User: What surface of the target does this binder cover?

Model: It covers a largely helical patch, edged by strands and loops, on an epoxide hydrolase N-terminal domain-containing protein from Sphingomonas sp. Root710. The patch mixes nonpolar and charged side chains.

User: Here are the sequences.

Target: MSAPRPFKVDIPQEKIDQIYARLRCASWPAEPDDAGMWQYGTELGFLRSFVEYWLTEYDWRAAEAELNPWPQFMTDIDGIDVHFYHVRGTGNGRALILTHGWPGSTLEFLGMIDRLAYPARYGGNPESGFDVVIPSLPGYGFSQPPSRPIGPRRIASMWRKLMTEKLGYRRFGAHGGDWGSAVSTWLGADHADVVAGIHLNMVASWSRDRHPPESDDEAEYRRELARVQSRALLQKS

Starting minibinder: SYLKDKMLSFTKAMLRFLGVDLDEVEIKQDGNEVTVYTEDNIFVFTFDDDANFKKLSIYKDGELKVEILN

Folding the sequences together gives this model.
Amino acid sequence: MSAPRPFKVDIPQEKIDQIYARLRCASWPAEPDDAGMWQYGTELGFLRSFVEYWLTEYDWRAAEAELNPWPQFMTDIDGIDVHFYHVRGTGNGRALILTHGWPGSTLEFLGMIDRLAYPARYGGNPESGFDVVIPSLPGYGFSQPPSRPIGPRRIASMWRKLMTEKLGYRRFGAHGGDWGSAVSTWLGADHADVVAGIHLNMVASWSRDRHPPESDDEAEYRRELARVQSRALLQKS
Amino acid sequence: SYLKDKMLSFTKAMLRFLGVDLDEVEIKQDGNEVTVYTEDNIFVFTFDDDANFKKLSIYKDGELKVEILN
């Protein structure tokens, strides 16, 4: 079982040049001349303008810098190469895994890392800081696509292996937003022996625990998860 | 009834969201509860008197593992 390896988004310029060459050679649909087709012409005009912006003004290296502010890694899990962020917090090594939705990406959570890992910056107790893990779902971002269809229950099994076997955590909390909440639900249902608590953020905005806490550490996980949920709900309203 | 159909529709939608194969489950409804039996889990959906979702409980090996409150 190989250890996780460092990762940084650093697309070779030759690949960027190839993308641009293909975009410049792309075939555009003929703009309709028919009465009543003005909506398609407007949509084509927008698409052409977007592609021209992409080819002429988009700063790939600035975009990469927005993706690389936190440590990133790759690891093989069940034959799938999985991309994830892993940030060590100020606390005692208690860990939280955050699962993004479908469609979506790890970008959903990058703004939360400071608050979760470094609570003293926000008036919190530094000993309450979490280690934060944010994986890309198979087939999203930089994670390898699965070779066959994969559901949230199988992804939960993969996240258990990531947290316990690859990263060495004995217990962890799980948060999932929208479609990622299905993964966190299965973590709680199938992997209760290593999951200290789950926190779900669906369209209806739920918060729940599966059992009374078994230790002061588990109680602290639940308190910090509830704090994050309250702030997330306020920002979304 | 309308309320009974509303509870079943929500239950089936949630099961699909969780990736549960509806062709391999048994669904039983009693009052404001919908119970779903799979190979290795029991899901209990609880609704209020207007058939609005209140709670999901997920059991494995006879033990409650997850409780989600609306």
């Amino acid at each position: 079982m190989s250890a996780p390896r460092p990762f940084k988004v650093d697309i070779p310029q030759e690949k960027i040049d190839q993308i641009y060459a293909r975009l410049r050679c792309a075939s555009w649909p003929a703009e309709p001349d028919d009465a009543g087709m003005w909506q398609y012409g407007t949509e084509l005009g927008f698409l052409r303008s977007f592609v021209e912006y992409w080819l002429t003004e988009y700063d790939w290296r600035a975009a990469e810098a927005e993706l690389n502010p936190w440590p990133q890694f790759m690891t093989d899990i069940d034959g799938i190469d999985v991309h994830f962020y892993h940030v060590r917090g100020t606390g005692n090594g208690r860990a939280l895994i955050l699962t993004h939705g479908w469609p979506g990406s790890t970008l959903e959570f990058l703004g939360m890392i400071d608050r979760l890992a470094y609570p003293a910056r926000y008036g919190g107790n530094p000993e309450s800081g979490f280690d934060v893990v944010i994986p890309s779902l198979p087939g999203y971002g930089f994670s390898q696509p699965p070779s066959r269809p994969i559901g949230p229950r199988r992804i939960a099994s993969m996240w258990r292996k990531l947290m316990t076997e690859k990263l060495g955590y004995r217990r962890f909390g799980a948060h999932g937003g929208d479609w990622g909440s299905a993964v966190s639900t299965w973590l709680g249902a199938d992997h209760a022996d290593v999951v200290a608590g789950i926190h779900l953020n669906m369209v209806a905005s739920w918060s729940r625990d599966r059992h009374p806490p078994e230790s002061d550490d588990e109680a602290e996980y639940r308190r910090e998860l509830a704090r994050v949920q309250s702030r997330a709900l306020l920002q979304k309203s | 009834s309308y309320l009974k159909d509303k509870m079943l529709s929500f239950t089936k939608a949630m099961l699909r969201f969780l990736g549960v194969d509806l062709d391999e489950v048994e669904i039983k409804q009693d009052g404001n509860e919908v119970t779903v039996y799979t190979e290795d889990n029991i899901f209990v959906f609880t609704f209020d008197d207007d058939a609005n979702f209140k709670k999901l409980s997920i059991y494995k090996d006879g033990e409650l593992k997850v409780e989600i409150l609306n």

How do they meet?

Model: The structures and binding effects are all computed, not measured, and may be mistaken. Positions up to 70 here are the binder's, and higher ones are the target's. The binder's first helix lies against A182, W186 and W206, a loop reaches R153, and its fifth strand runs over A189 and L200. Each mutant is compared with the parent, the best design so far.

User: What happens with L18I and D40A?

Model: The mutant underperforms badly in silico. In the parent, helix residue L18 rests on A182 and T185, its backbone hydrogen-bonding to W186, while loop residue D40 forms a salt bridge with R153. The mutant has no reliable pose. Isoleucine's branching near the backbone and alanine's lack of charge could each contribute.

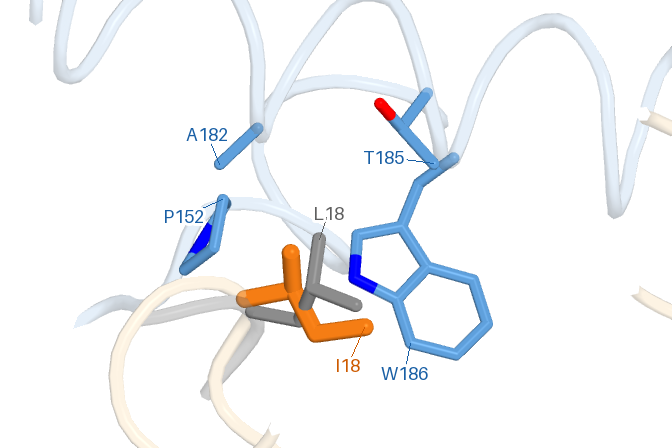
L18I beside target P152, A182, T185 and W186, with the old side chain gray, the new orange and target residues blue. Throughout, dashed lines are the polar contacts of just the one model drawn; some don't hold up in repeat predictions, and the text doesn't count them.

User: And I58V with L64H?

Model: Predicted binding is much weaker. I58, in the fourth strand, grazes T185 and A189, and the shorter valine grazes only A189. In the fifth strand, position 64 loses its faint contact with H211, while M14 gains packing on M202. These small changes don't explain so large a drop.

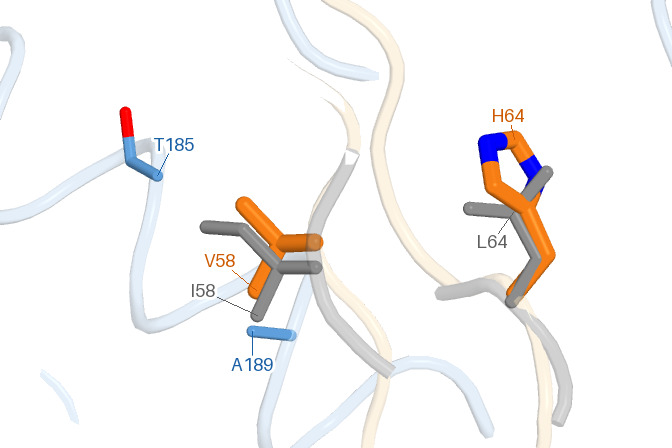
L64H and I58V, with target T185 and A189.

User: How about F17L and I68L?

Model: This pair underperforms in silico. The helix's F17 ring lies against D178, W179 and A182, whereas leucine only brushes that area. Position 68, in the fifth strand, keeps L200 and W206 and adds R208. Either the lost ring packing or the reshaped strand side chain could be responsible.

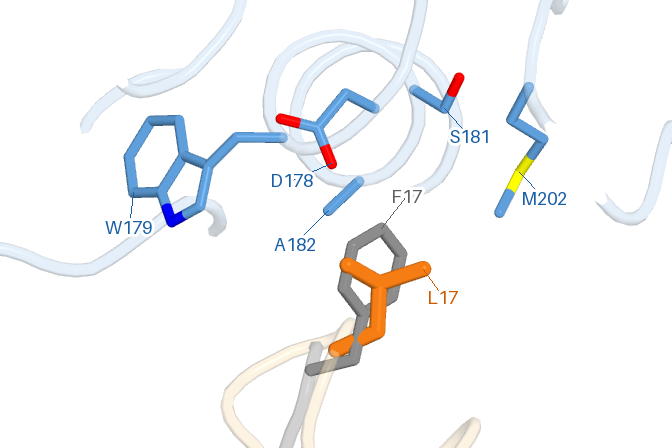
F17L near target D178, W179, S181, A182 and M202.

User: What about K6E and M14I in the helix?

Model: Predicted binding is essentially unchanged. Position 6 has no lasting target contact with either charge, and isoleucine sits against W206 as methionine does, apparently an adequate nonpolar substitute. The parent stays.

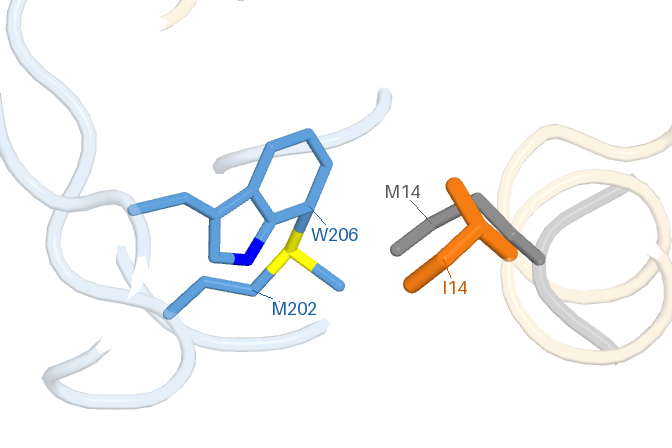
M14I beside target M202 and W206.

User: What do N41Q and L64I do?

Model: They make predicted binding far weaker. Loop residue N41 hydrogen-bonds to R153 and leans on W186, but the longer glutamine bonds to D190 instead. Position 64 loses its light touch on H211. The binder shifts, bringing M14 onto M202 and I58 onto A189. Losing asparagine's contacts without enough in return may be the cost, though L64I could matter too.

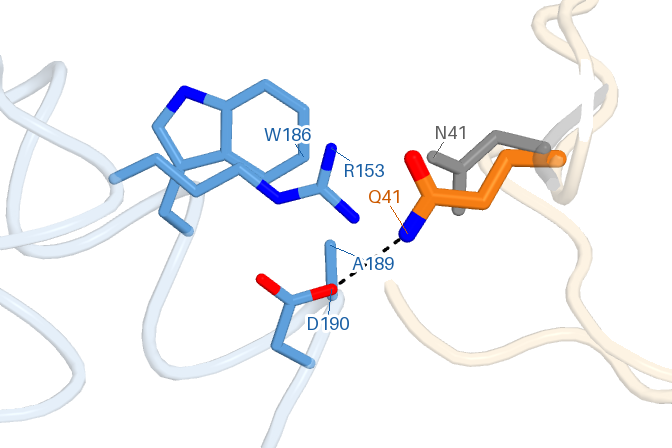
N41Q with target R153, W186, A189 and D190, the old binder overlaid on the new pose.

User: And D40Q with N70W?

Model: The mutant underperforms the parent in silico. Neutral glutamine turns the salt bridge with R153 into a hydrogen bond. At the chain's end, N70 skims A204 and W206, whereas tryptophan settles on M202 and V203. V20 also gains contact with W186. The extra packing may not repay the lost charge pairing.

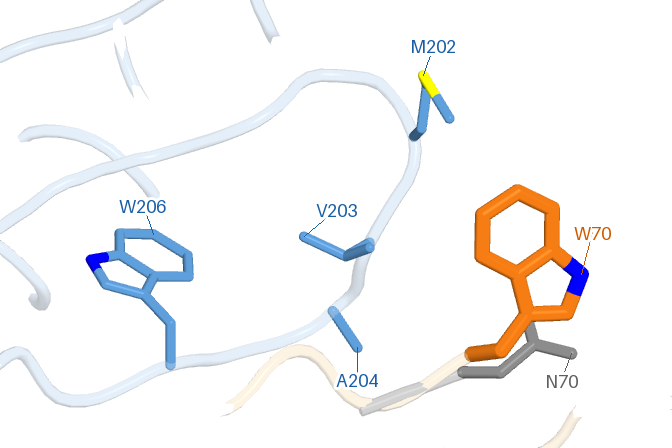
N70W among target M202, V203, A204 and W206.

User: How do F17N and N70S fare?

Model: Predicted binding is stronger, and this mutant becomes the parent. Asparagine gives up the ring's packing and only brushes P152, D178, S181 and A182, while serine loses N70's faint contacts. The contacts don't explain the gain. A small polar residue may suit the neighborhood of acidic D178 better than phenylalanine or leucine, but neither mutation is tested alone.

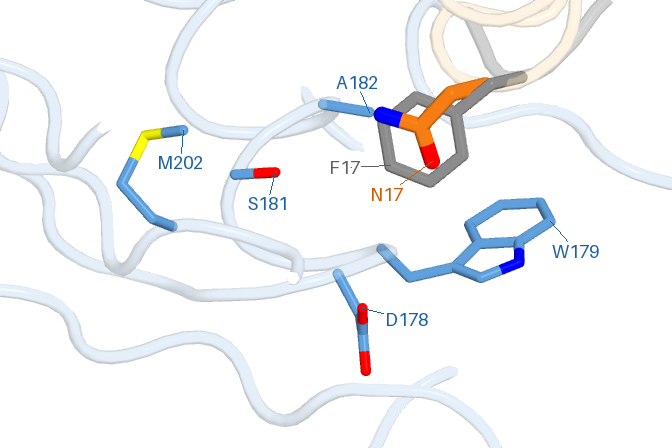
F17N near target D178, W179, S181, A182 and M202.

User: What about S9A and N52H?

Model: The mutant performs about like its parent in silico. Neither helix position 9 nor loop position 52 holds a target contact before or after, which probably explains the tolerance, although the pose moves. Neither mutation is kept.

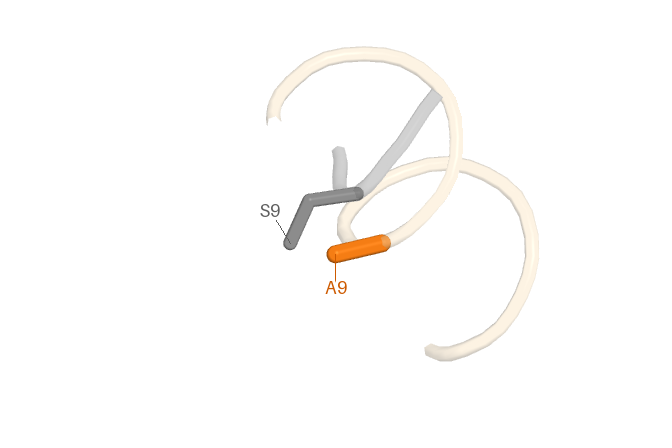
S9A, with no target residue near enough to draw.

User: And A13G with N41H?

Model: This mutant outperforms the parent in silico and replaces it. In the helix, A13 has no stable contact, but the G13 backbone hydrogen-bonds to Y221, perhaps because losing the methyl allows a closer approach. Histidine trades N41's contacts with R153 and W186 for packing on A189 and hydrogen bonds to D190 and the A189 backbone. The binder repositions, and I58 settles on A189. Histidine's compact polar ring plausibly suits this spot, though the credit can't be divided.

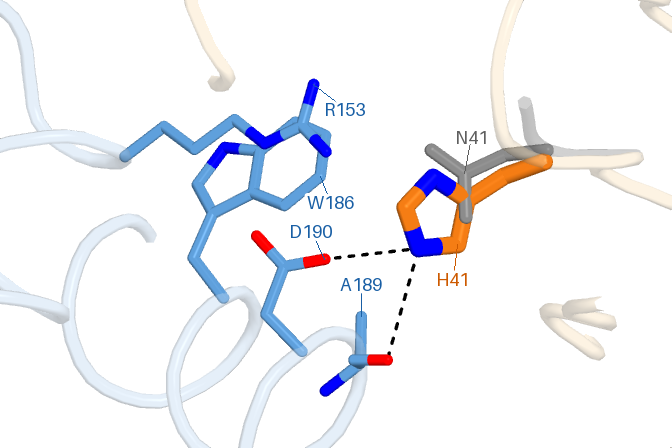
N41H with target R153, W186, A189 and D190, the old binder overlaid on the new pose.

User: What comes of M14R and L64N?

Model: Predicted binding holds about level, so the parent stays. M14 now rests on M202, with a backbone hydrogen bond to Y221. In a shifted pose, arginine merely grazes T185 and M202, and position 64 loses a slight contact with Q235. Methionine thus seems dispensable despite its contacts.

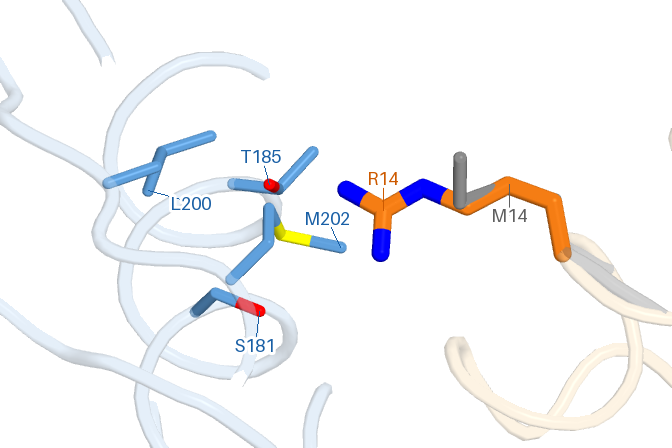
M14R with target S181, T185, L200 and M202, the old binder overlaid on the new pose.

User: How about H41Y and S70N?

Model: Together they underperform in silico. Tyrosine keeps histidine's contacts and adds W186, while position 70 goes from skimming Q229 to skimming V203 and A204. However, the binder moves, I58 and K65 leave A189, and K60 loses its salt bridge with D190. The larger ring may dislodge these neighbors, though S70N could contribute.

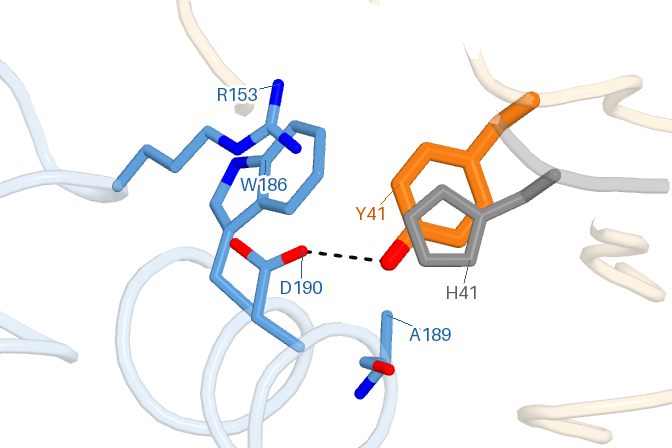
H41Y beside target R153, W186, A189 and D190.

User: And L18A with K60R?

Model: Predicted binding is far weaker. Alanine keeps the backbone hydrogen bond to W186 but loses leucine's packing on A182, T185 and W186. In the fourth strand, arginine preserves the D190 salt bridge but sits near the likewise positive R153, and the pose shifts. Lost nonpolar contact and charge repulsion are both plausible causes.

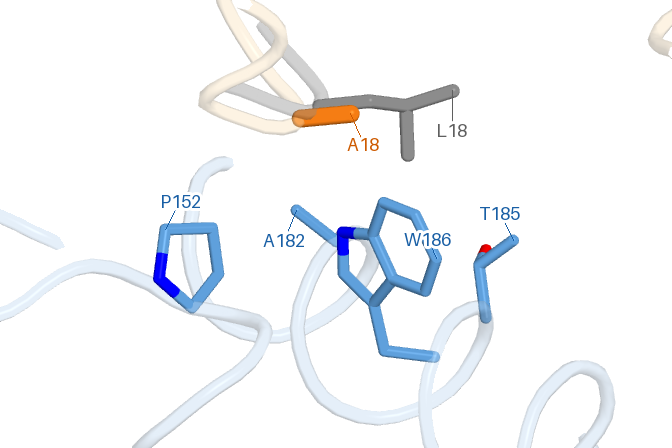
L18A near target P152, A182, T185 and W186.

User: What do F10Y and L64R do?

Model: They leave predicted binding much the same. F10, in the helix, lies against Y221 and V228, while tyrosine finds no steady partner. Position 64 swaps a glancing contact with Q235 for others with D209, R210 and H211. As the binder moves, I68 gains V203, possibly offsetting the loss. The parent is retained.

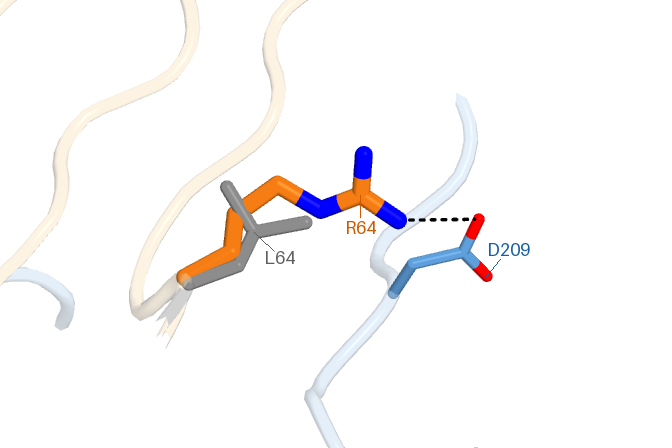
L64R near target D209, the old binder overlaid on the new pose.

User: What about E67K and L69K?

Model: The mutant is roughly even with the parent in silico and isn't adopted. These fifth-strand positions pair backbone to backbone with L233 and R231, respectively. Both hydrogen bonds disappear in a shifted pose, but K67 forms a salt bridge with E214, which may compensate.

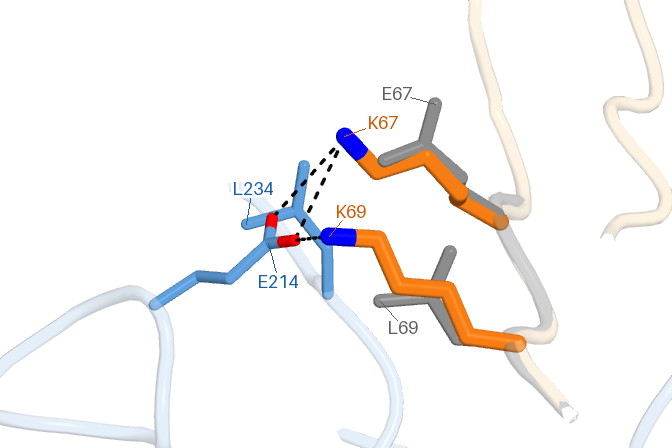
L69K and E67K with target E214 and L234, the old binder overlaid on the new pose.

User: And F53V with I68N?

Model: Predicted binding is weaker. Loop position 53 moves from V228 to W206, and position 68 goes from L200 and A232 to L200 and W206. The binder shifts, adding contacts from V66 to I198 and from L69 to R210 and H211. A polar amide probably suits L200 poorly, though losing the F53 ring may also matter.

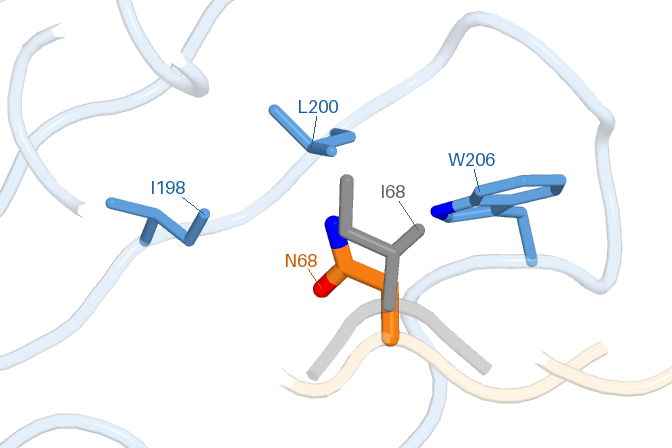
I68N with target I198, L200 and W206, the old binder overlaid on the new pose.

User: Which design is best overall?

Model: The one carrying A13G, F17N, N41H and N70S. It far outperforms the starting design in silico, with a confidently modelled interface.

Final sequence: SYLKDKMLSFTKGMLRNLGVDLDEVEIKQDGNEVTVYTEDHIFVFTFDDDANFKKLSIYKDGELKVEILS

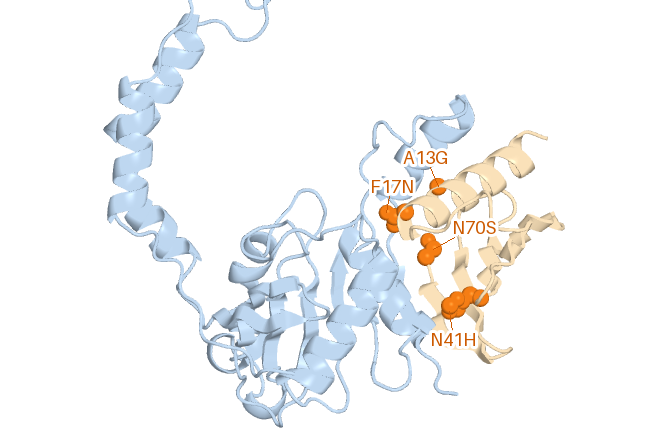
The final complex, target pale blue and binder pale orange, with side chains that differ from the start as orange spheres.

User: So what does this target want from a binder?

Model: The predictions favor a nonpolar core with polar partners around it, though paired mutations make each preference an inference. L18 covers A182, T185 and W186, with V20 and F43 also on W186. I58 and V66 rest on A189, I68 on L200, and F53 on V228. Around them, the favored design has an acid at 40 for R153, histidine at 41 and lysine at 60 for D190, glycine at 13 by Y221, and small polar residues at 17 and 70.

Positions 6, 9 and 52 look permissive, as does 14, and the strand pairing at 67 and 69 seems replaceable. The predictions argue against shrinking or reshaping L18, neutralizing D40, putting glutamine or tyrosine at 41, or swapping I68 for leucine or asparagine. Extra contacts alone are no reason to expect stronger binding.